# Fitting a nanobody to a DUF1801 protein

How does a binder grip a surface that mixes charged and greasy groups? The site on this target, a DUF1801 domain-containing protein from Alphaproteobacteria, is mostly helical and sets arginines and glutamates among hydrophobic side chains. Covering it means displacing water from both kinds.

Target: MTTTIGVSPPEPVREKFSSYAPALRPVLLRLRDLIFATAAETQGVGPLTETLKWGEPSYLTESSRSGTTLRLAPSKDGEGASLFVNCRTTLVDEWRTRYGDELTFIGTRELRLDPASPFPEEILRQCIGMALTYHLRKSAS

Starting nanobody: QVQLQESGGGLVQAGGSLRLSCAASGSVFGIIFMGWYRQAPGKQREFVAISFGTSTYSAGSVKGRFTISRDNAKNTVYLQMNSLEPEDTAVYYCNVADLGGEYWGQGTQVTVSA

Computed backbone of the complex, before any changes:
């Protein structure tokens, strides 16, 4: 069962998704759907702004300012589908402490998915929700 | 501000059970997640379980033995710990995040005797 809570992406974003390798595009689009779904089901987040940042699809909490920007892109080696966050947050450390046995985290900004592996939707929803509420949860930051 | 009150720790024989509770009180605004960590003497604090929104997740070392649950009406999270082993001996810490911040409890001791 898949629920799509889609908003039509702006033309530049749609073009970017069309450019991704066929093996990665479905995973990146599923991450996009999950970002919107998580935003809709998480109090305090509100509407997202979808745009390109450095040529990559990016999801901002501009209206609420509740969280940090999420970016989607292929991994550097072209083999994975990745979710990126601002390297100055503690998010990757927070994720790794909880989900490090389940998911692959690179450096301070990247969660990397293998397109050949099952999509771990519940854990990803939690990671995305932590990012989308980052500033709310870190009210002193 | 928010206060966390942990309870339910103590001494138990191996194979036994305990139920930890952590109630959040004070100026609680929209809980995002509640969870548990533990720290044994001389070891790093480690994740145990989390309740985020309507979903839960438990660390592999306790999966199947520990169950996290929560009562949103009471702003309380529970950790049901079954089939306890001496390796579960630790101070257990409640961790709660709401729309205004993130908080840690003072810890409750769990000791599992052989």
């Amino acid at each position: 069962m898949t629920t799509t809570i889609g908003v039509s992406p702006p033309e530049p974003v749609r073009e970017k998704f069309s450019s991704y390798a066929p093996a990665l595009r479905p995973v990146l689009l599923r991450l996009r759907d999950l970002i919107f779904a998580t935003a809709a089901e998480t109090q305090g987040v509100g509407p997202l702004t979808e745009t390109l940042k450095w040529g990559e699809p990016s999801y901002l909490t501009e209206s609420s300012r509740s969280g940090t920007t999420l970016r989607l892109a292929p991994s550097k080696d072209g083999e994975g589908a990745s979710l990126f966050v601002n390297c100055r947050t503690t998010l990757v450390d927070e994720w790794r402490t909880r989900y490090g046995d389940e998911l692959t985290f690179i450096g301070t900004r990247e969660l990397r998915l293998d397109p050949a592996s099952p999509f771990p939707e519940e854990i990803l929803r939690q990671c995305i929700g932590m990012a989308l509420t980052y500033h709310l949860r870190k009210s002193a930051s | 501000q928010v206060q966390l009150q942990e309870s339910g720790g103590g001494l138990v024989q191996a194979g036994g059970s305990l139920r930890l509770s952590c109630a959040a009180s004070g100026s609680v605004f929209g809980i995002i997640f509640m969870g548990w960590y533990r720290q044994a003497p001389g070891k790093q604090r480690e994740f145990v379980a989390i309740s985020f929104g309507t979903s839960t997740y438990s660390a592999g070392s306790v999966k199947g033995r520990f169950t996290i649950s929560r009562d949103n009406a009471k702003n309380t999270v529970y950790l049901q710990m079954n089939s306890l082993e001496p390796e579960d001996t630790a101070v257990y810490y409640c961790n709660v995040a709401d729309l205004g911040g993130e908080y840690w409890g003072q810890g409750t001791q769990v000791t599992v005797s052989a």

All structures and binding effects here come from computer prediction, not experiment. Numbering is sequential along each chain, without an antibody scheme. Each mutant is compared with the parent sequence, the best design so far.

## Gly101Val

The binder's Gly101, in CDR3, grazes target Leu136, Arg137 and Ser139. Would you expect Gly101Val to loosen the hold on the target?

Prediction: Yes, it loosens greatly. No reliable bound structure emerges. The loop may need glycine's small size or backbone freedom.

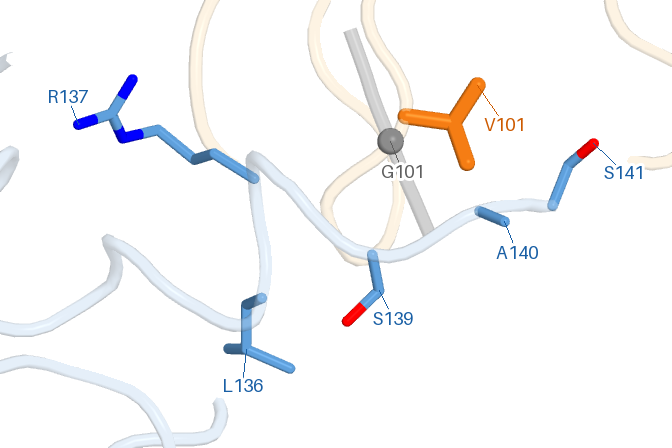
Gly101Val near target Leu136, Arg137 and Ser139, with the old side chain gray, the new one orange and target residues blue. Only one of the repeated predictions is pictured each time, with dashes for its possible hydrogen bonds; the description keeps to bonds found in a majority of the models.

## Ser55His

In CDR2, Ser55 hydrogen-bonds to target Gln126. Will Ser55His let the binder engage more strongly?

Prediction: Yes, more strongly. Histidine hydrogen-bonds to target Glu122 and rests against it and Arg125, so its larger polar ring probably adds useful reach. This mutant becomes the parent sequence.

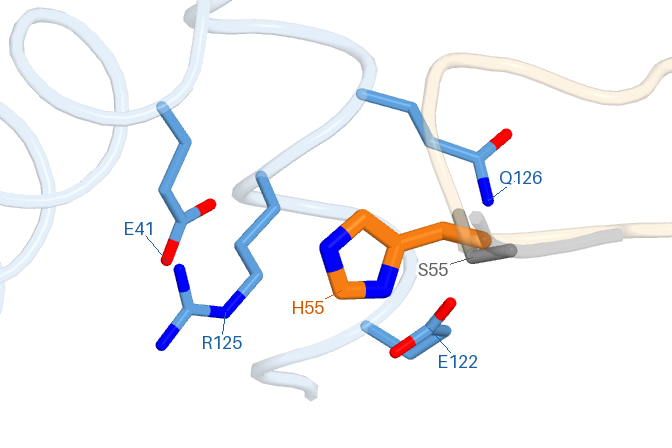
Ser55His with target Glu41, Glu122, Arg125 and Gln126.

## His55Ile + Asp98Arg

The binder's His55 contacts target Glu122 and Arg125, while its CDR3 Asp98 brushes target Leu136. Does His55Ile + Asp98Arg compromise recognition?

Prediction: Yes, severely, and the binder's placement becomes uncertain. Isoleucine cannot make histidine's hydrogen bond, and arginine adds positive charge near a basic stretch of the target. Either could be responsible.

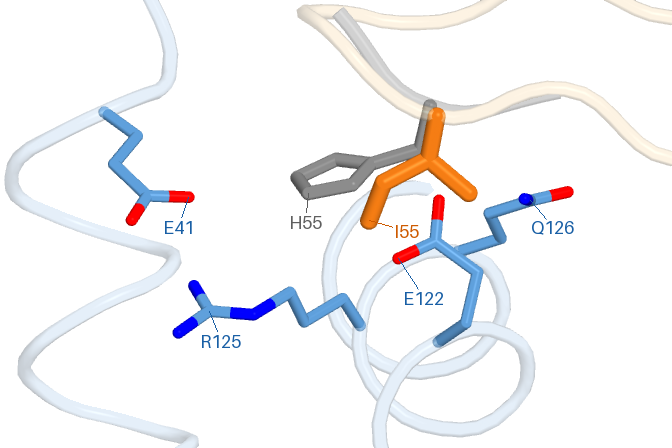
His55Ile, laid onto the earlier pose, with target Glu41, Glu122, Arg125 and Gln126.

## Leu99Asn + Gly101Trp

In CDR3, Leu99 lies against target Gln43, and Gly101 skims target Leu136, Arg137 and Ala140. Which direction does binding move with Leu99Asn + Gly101Trp?

Prediction: Sharply downward, with no dependable complex. Crowding by tryptophan would fit the valine result, though losing leucine's packing may also matter.

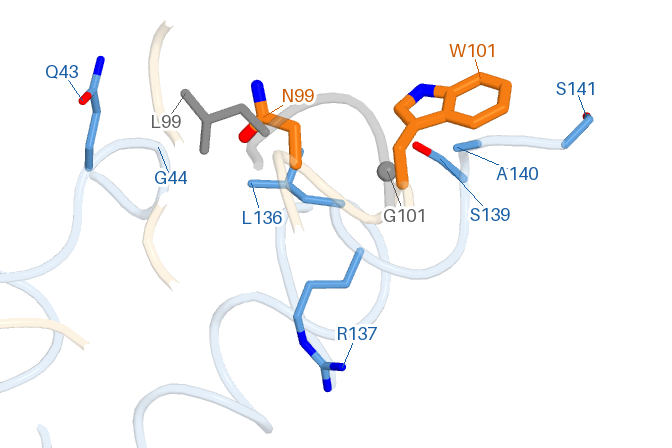
Leu99Asn + Gly101Trp, laid onto the earlier pose, with target residues including Gln43, Leu136 and Arg137.

## Gly101Tyr

The binder's Gly101 still sits lightly against target Leu136, Arg137 and Ala140. Suppose you are deciding whether to order Gly101Tyr: does it bind better or worse than the parent sequence?

Prediction: Far worse, and no convincing arrangement appears. Branched and aromatic replacements fare alike, suggesting that this position needs glycine's compactness or flexibility.

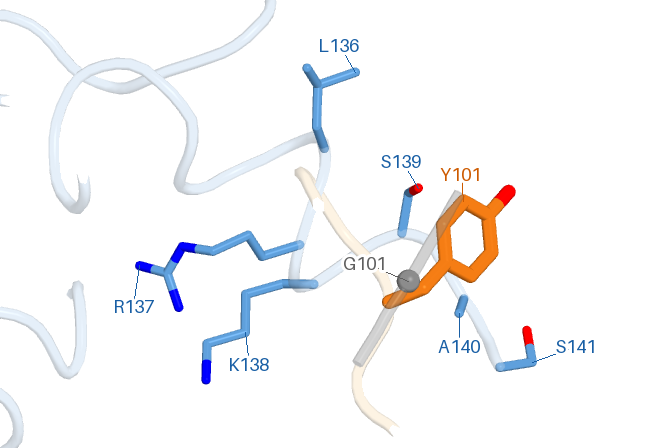
Gly101Tyr, laid onto the earlier pose, with target Leu136 through Ser141.

## Tyr57Met

Tyr57, in CDR2, nestles against target Tyr99, Glu102 and Ile123. Does Tyr57Met bind less or more avidly?

Prediction: Much less avidly, leaving the binding geometry in doubt. Methionine is hydrophobic too, but its flexible chain probably cannot replace a flat, rigid ring.

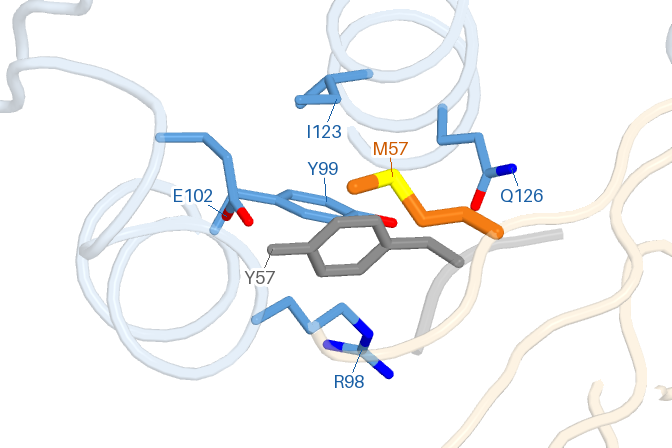
Tyr57Met with target Arg98, Tyr99, Glu102, Ile123 and Gln126.

## Asn95Asp

At the base of CDR3, Asn95 just reaches target Arg98. Would you expect Asn95Asp to loosen the hold?

Prediction: Yes, it loosens, even though aspartate forms a salt bridge with that arginine. The contacts alone do not explain this. Stripping water from a carboxylate may cost more than the ion pair repays.

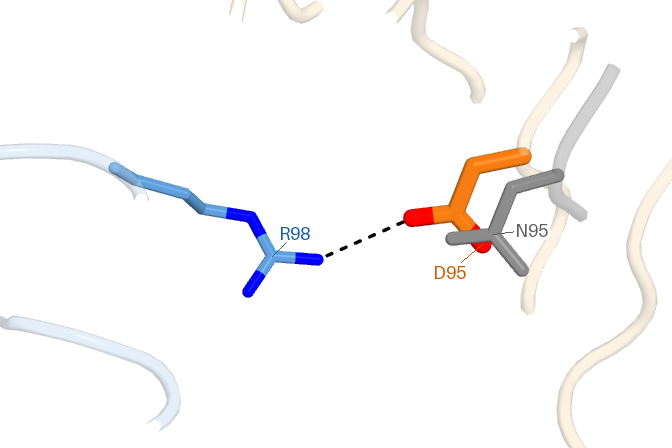
Asn95Asp with target Arg98.

## Asn95Trp

The parent sequence retains Asn95 and its faint contact with target Arg98. Will Asn95Trp let the binder engage more strongly?

Prediction: No, far less strongly, and no trustworthy complex results. Tryptophan can stack on arginine but may lack room here. Together with aspartate, it suggests a preference for something small and neutral.

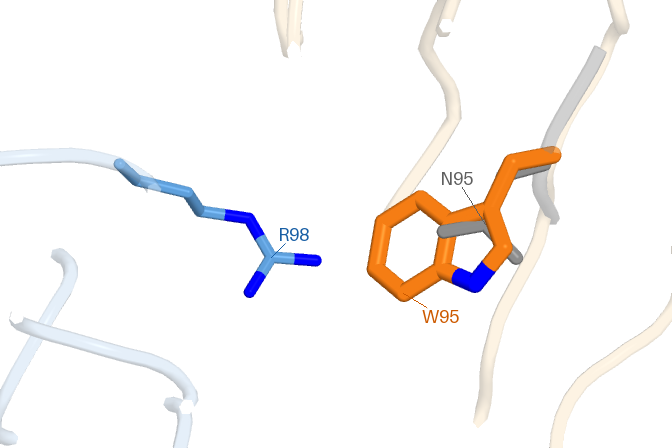
Asn95Trp, laid onto the earlier pose, with target Arg98.

## Phe33Gln

Phe33, in CDR1, presses against target Arg137. Does Phe33Gln compromise recognition?

Prediction: Yes, badly, and the binder finds no settled position. Glutamine probably lacks the broad nonpolar face that phenylalanine offers the arginine.

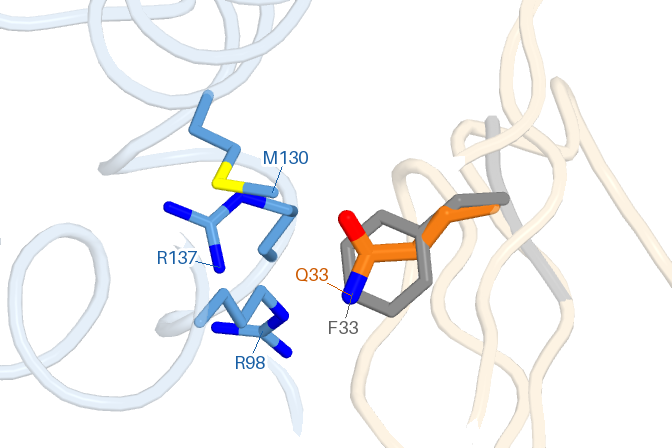
Phe33Gln, laid onto the earlier pose, with target Arg98, Met130 and Arg137.

## Thr54Arg + Tyr57Phe

In CDR2, Thr54 makes no lasting contact, while Tyr57 meets target Tyr99, Glu102 and Ile123. Which direction does binding move with Thr54Arg + Tyr57Phe?

Prediction: Upward. Arg54 forms a salt bridge with target Glu41, although it also approaches the like-charged Arg125. Phe57 keeps tyrosine's packing partners, suggesting that the ring matters more than the hydroxyl. Neither mutation is tested alone, so neither can claim the gain. Both join the parent sequence.

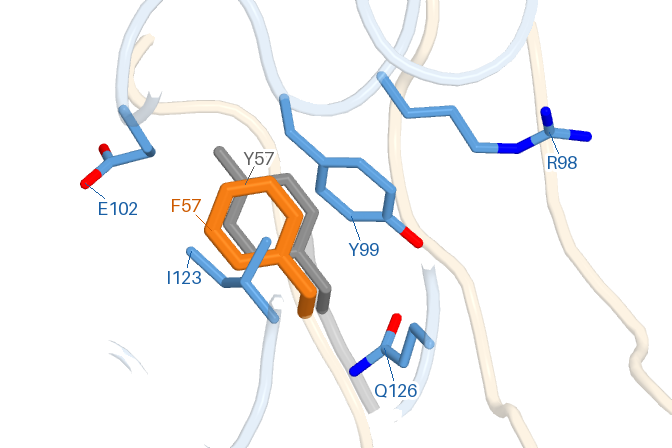
Tyr57Phe with target Arg98, Tyr99, Glu102, Ile123 and Gln126.

## Asp98Thr

The binder's Asp98 now grazes target Arg137. If you are considering ordering Asp98Thr, should it bind better or worse?

Prediction: Better. Threonine only brushes target Leu136 and Arg137, but the binder's Gly101 gains a backbone-to-backbone hydrogen bond with Leu136, and its Glu102 gains packing against Arg137. The benefit may therefore come indirectly, through the shape of CDR3. Thr98 is carried forward.

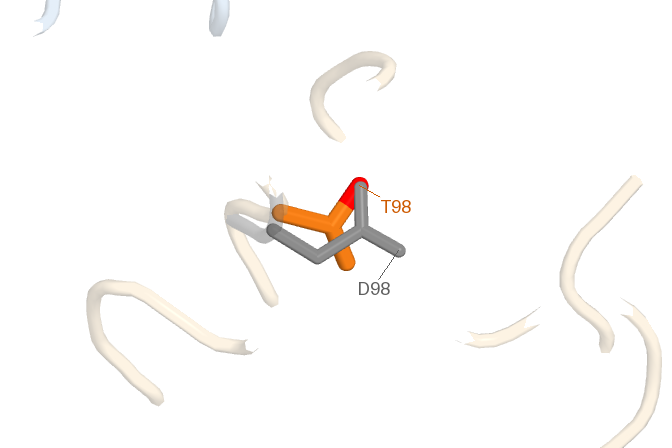
Asp98Thr, with no target residue close enough to be drawn.

## Ile50Gln + Leu99Val

Ile50, in CDR2, leans on target Arg98, and the binder's Leu99 on target Gln43. Does Ile50Gln + Leu99Val bind less or more avidly?

Prediction: Less avidly. Gln50 hydrogen-bonds to target Tyr99 and Gln126, and Val99 shifts to target Leu136. The binder's Phe33, Phe47 and Phe52 gain contacts, but packing is lost between its Ile32, Phe52 and His55 and the target's Arg137, Met130 and Gln126, respectively. The interface seems to rearrange at a net cost, which cannot be assigned to one mutation.

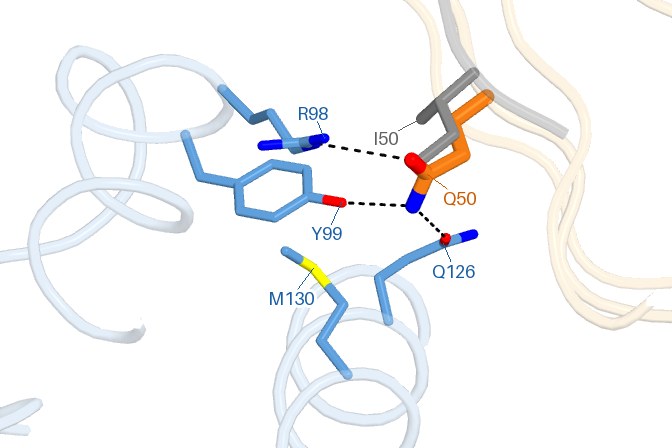
Ile50Gln with target Arg98, Tyr99, Gln126 and Met130.

## Gly30Ala

Gly30, in CDR1, has only glancing contact with target Gln43. Would you expect Gly30Ala to loosen the hold?

Prediction: No, it tightens it. Alanine settles against Gln43, its methyl perhaps filling a small gap. The binder's Leu99 also gains packing on target Thr133, and its Glu102 on target Lys138. These apparently outweigh losing Ala97's contact with target Arg137 and Gly101's recent backbone hydrogen bond. Ala30 enters the parent sequence.

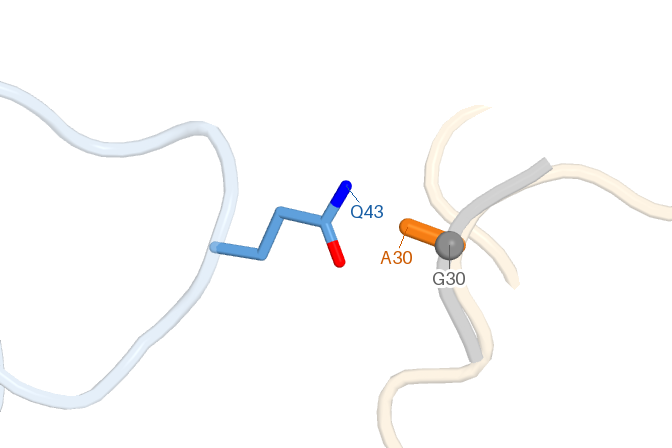
Gly30Ala with target Gln43.

## Ser58Ala

Ser58, in CDR2, has no consistent partner on the target. Will Ser58Ala let the binder engage more strongly?

Prediction: No, about as strongly. Alanine makes no lasting contact either, so the hydroxyl probably matters little. The parent sequence keeps serine.

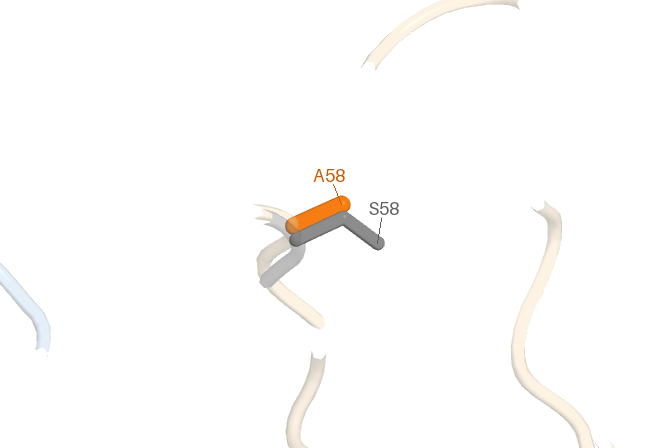
Ser58Ala, with no target residue near enough to be drawn.

## Phe33Tyr + Thr56Leu

The binder's Phe33 now sits against target Arg98, Met130 and Arg137, while Thr56, in CDR2, skims target Gln126. Does Phe33Tyr + Thr56Leu compromise recognition?

Prediction: Yes, greatly. Tyr33 hydrogen-bonds to both arginines and still packs against Met130 and Arg137, while Leu56 hardly reaches Gln126. These contacts do not account for the drop. Burying a hydroxyl may be costly, or leucine may disturb CDR2.

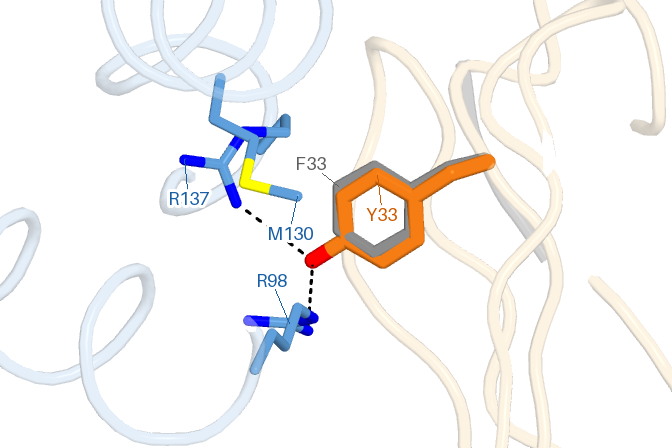
Phe33Tyr with target Arg98, Met130 and Arg137.

## The best design overall

The best design carries Gly30Ala + Thr54Arg + Ser55His + Tyr57Phe + Asp98Thr. It is predicted to bind far better than the starting nanobody, through a confidently modelled interface.

Final sequence: QVQLQESGGGLVQAGGSLRLSCAASGSVFAIIFMGWYRQAPGKQREFVAISFGRHTFSAGSVKGRFTISRDNAKNTVYLQMNSLEPEDTAVYYCNVATLGGEYWGQGTQVTVSA

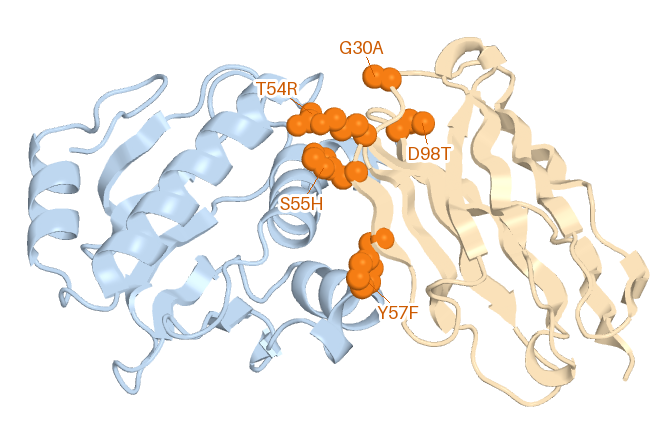
The final complex, with the target pale blue, the binder pale orange and side chains that differ from the start as orange spheres.

## What this target wants from a binder

The predictions favor an aromatic, hydrophobic core. The binder's Phe33 meets target Arg98, Met130 and Arg137, Phe52 covers Gln126, Gly129 and Met130, and a ring at 57 lies against Tyr99, Glu102 and Ile123. The binder's Tyr37, Phe47 and Ile50 surround target Arg98, with Tyr37 supplying a hydrogen bond.

Around that core, they favor histidine at 55 for target Glu122, alanine at 30 for Gln43, and threonine over aspartate at 98. Arginine at 54 pairs with target Glu41, though its benefit is seen only alongside Phe57. The binder's Ile32 and Leu99 cover target Thr133. Its Glu102, never mutated, forms salt bridges with target Arg137 and Lys138 and a backbone hydrogen bond with Arg137.

The predictions argue against bulk at binder position 101, an acid or large ring at 95, and losing the ring at 33 or 57. They also discourage counting on polar contacts alone, since several mutants gain a salt bridge or hydrogen bonds yet are predicted to bind less well.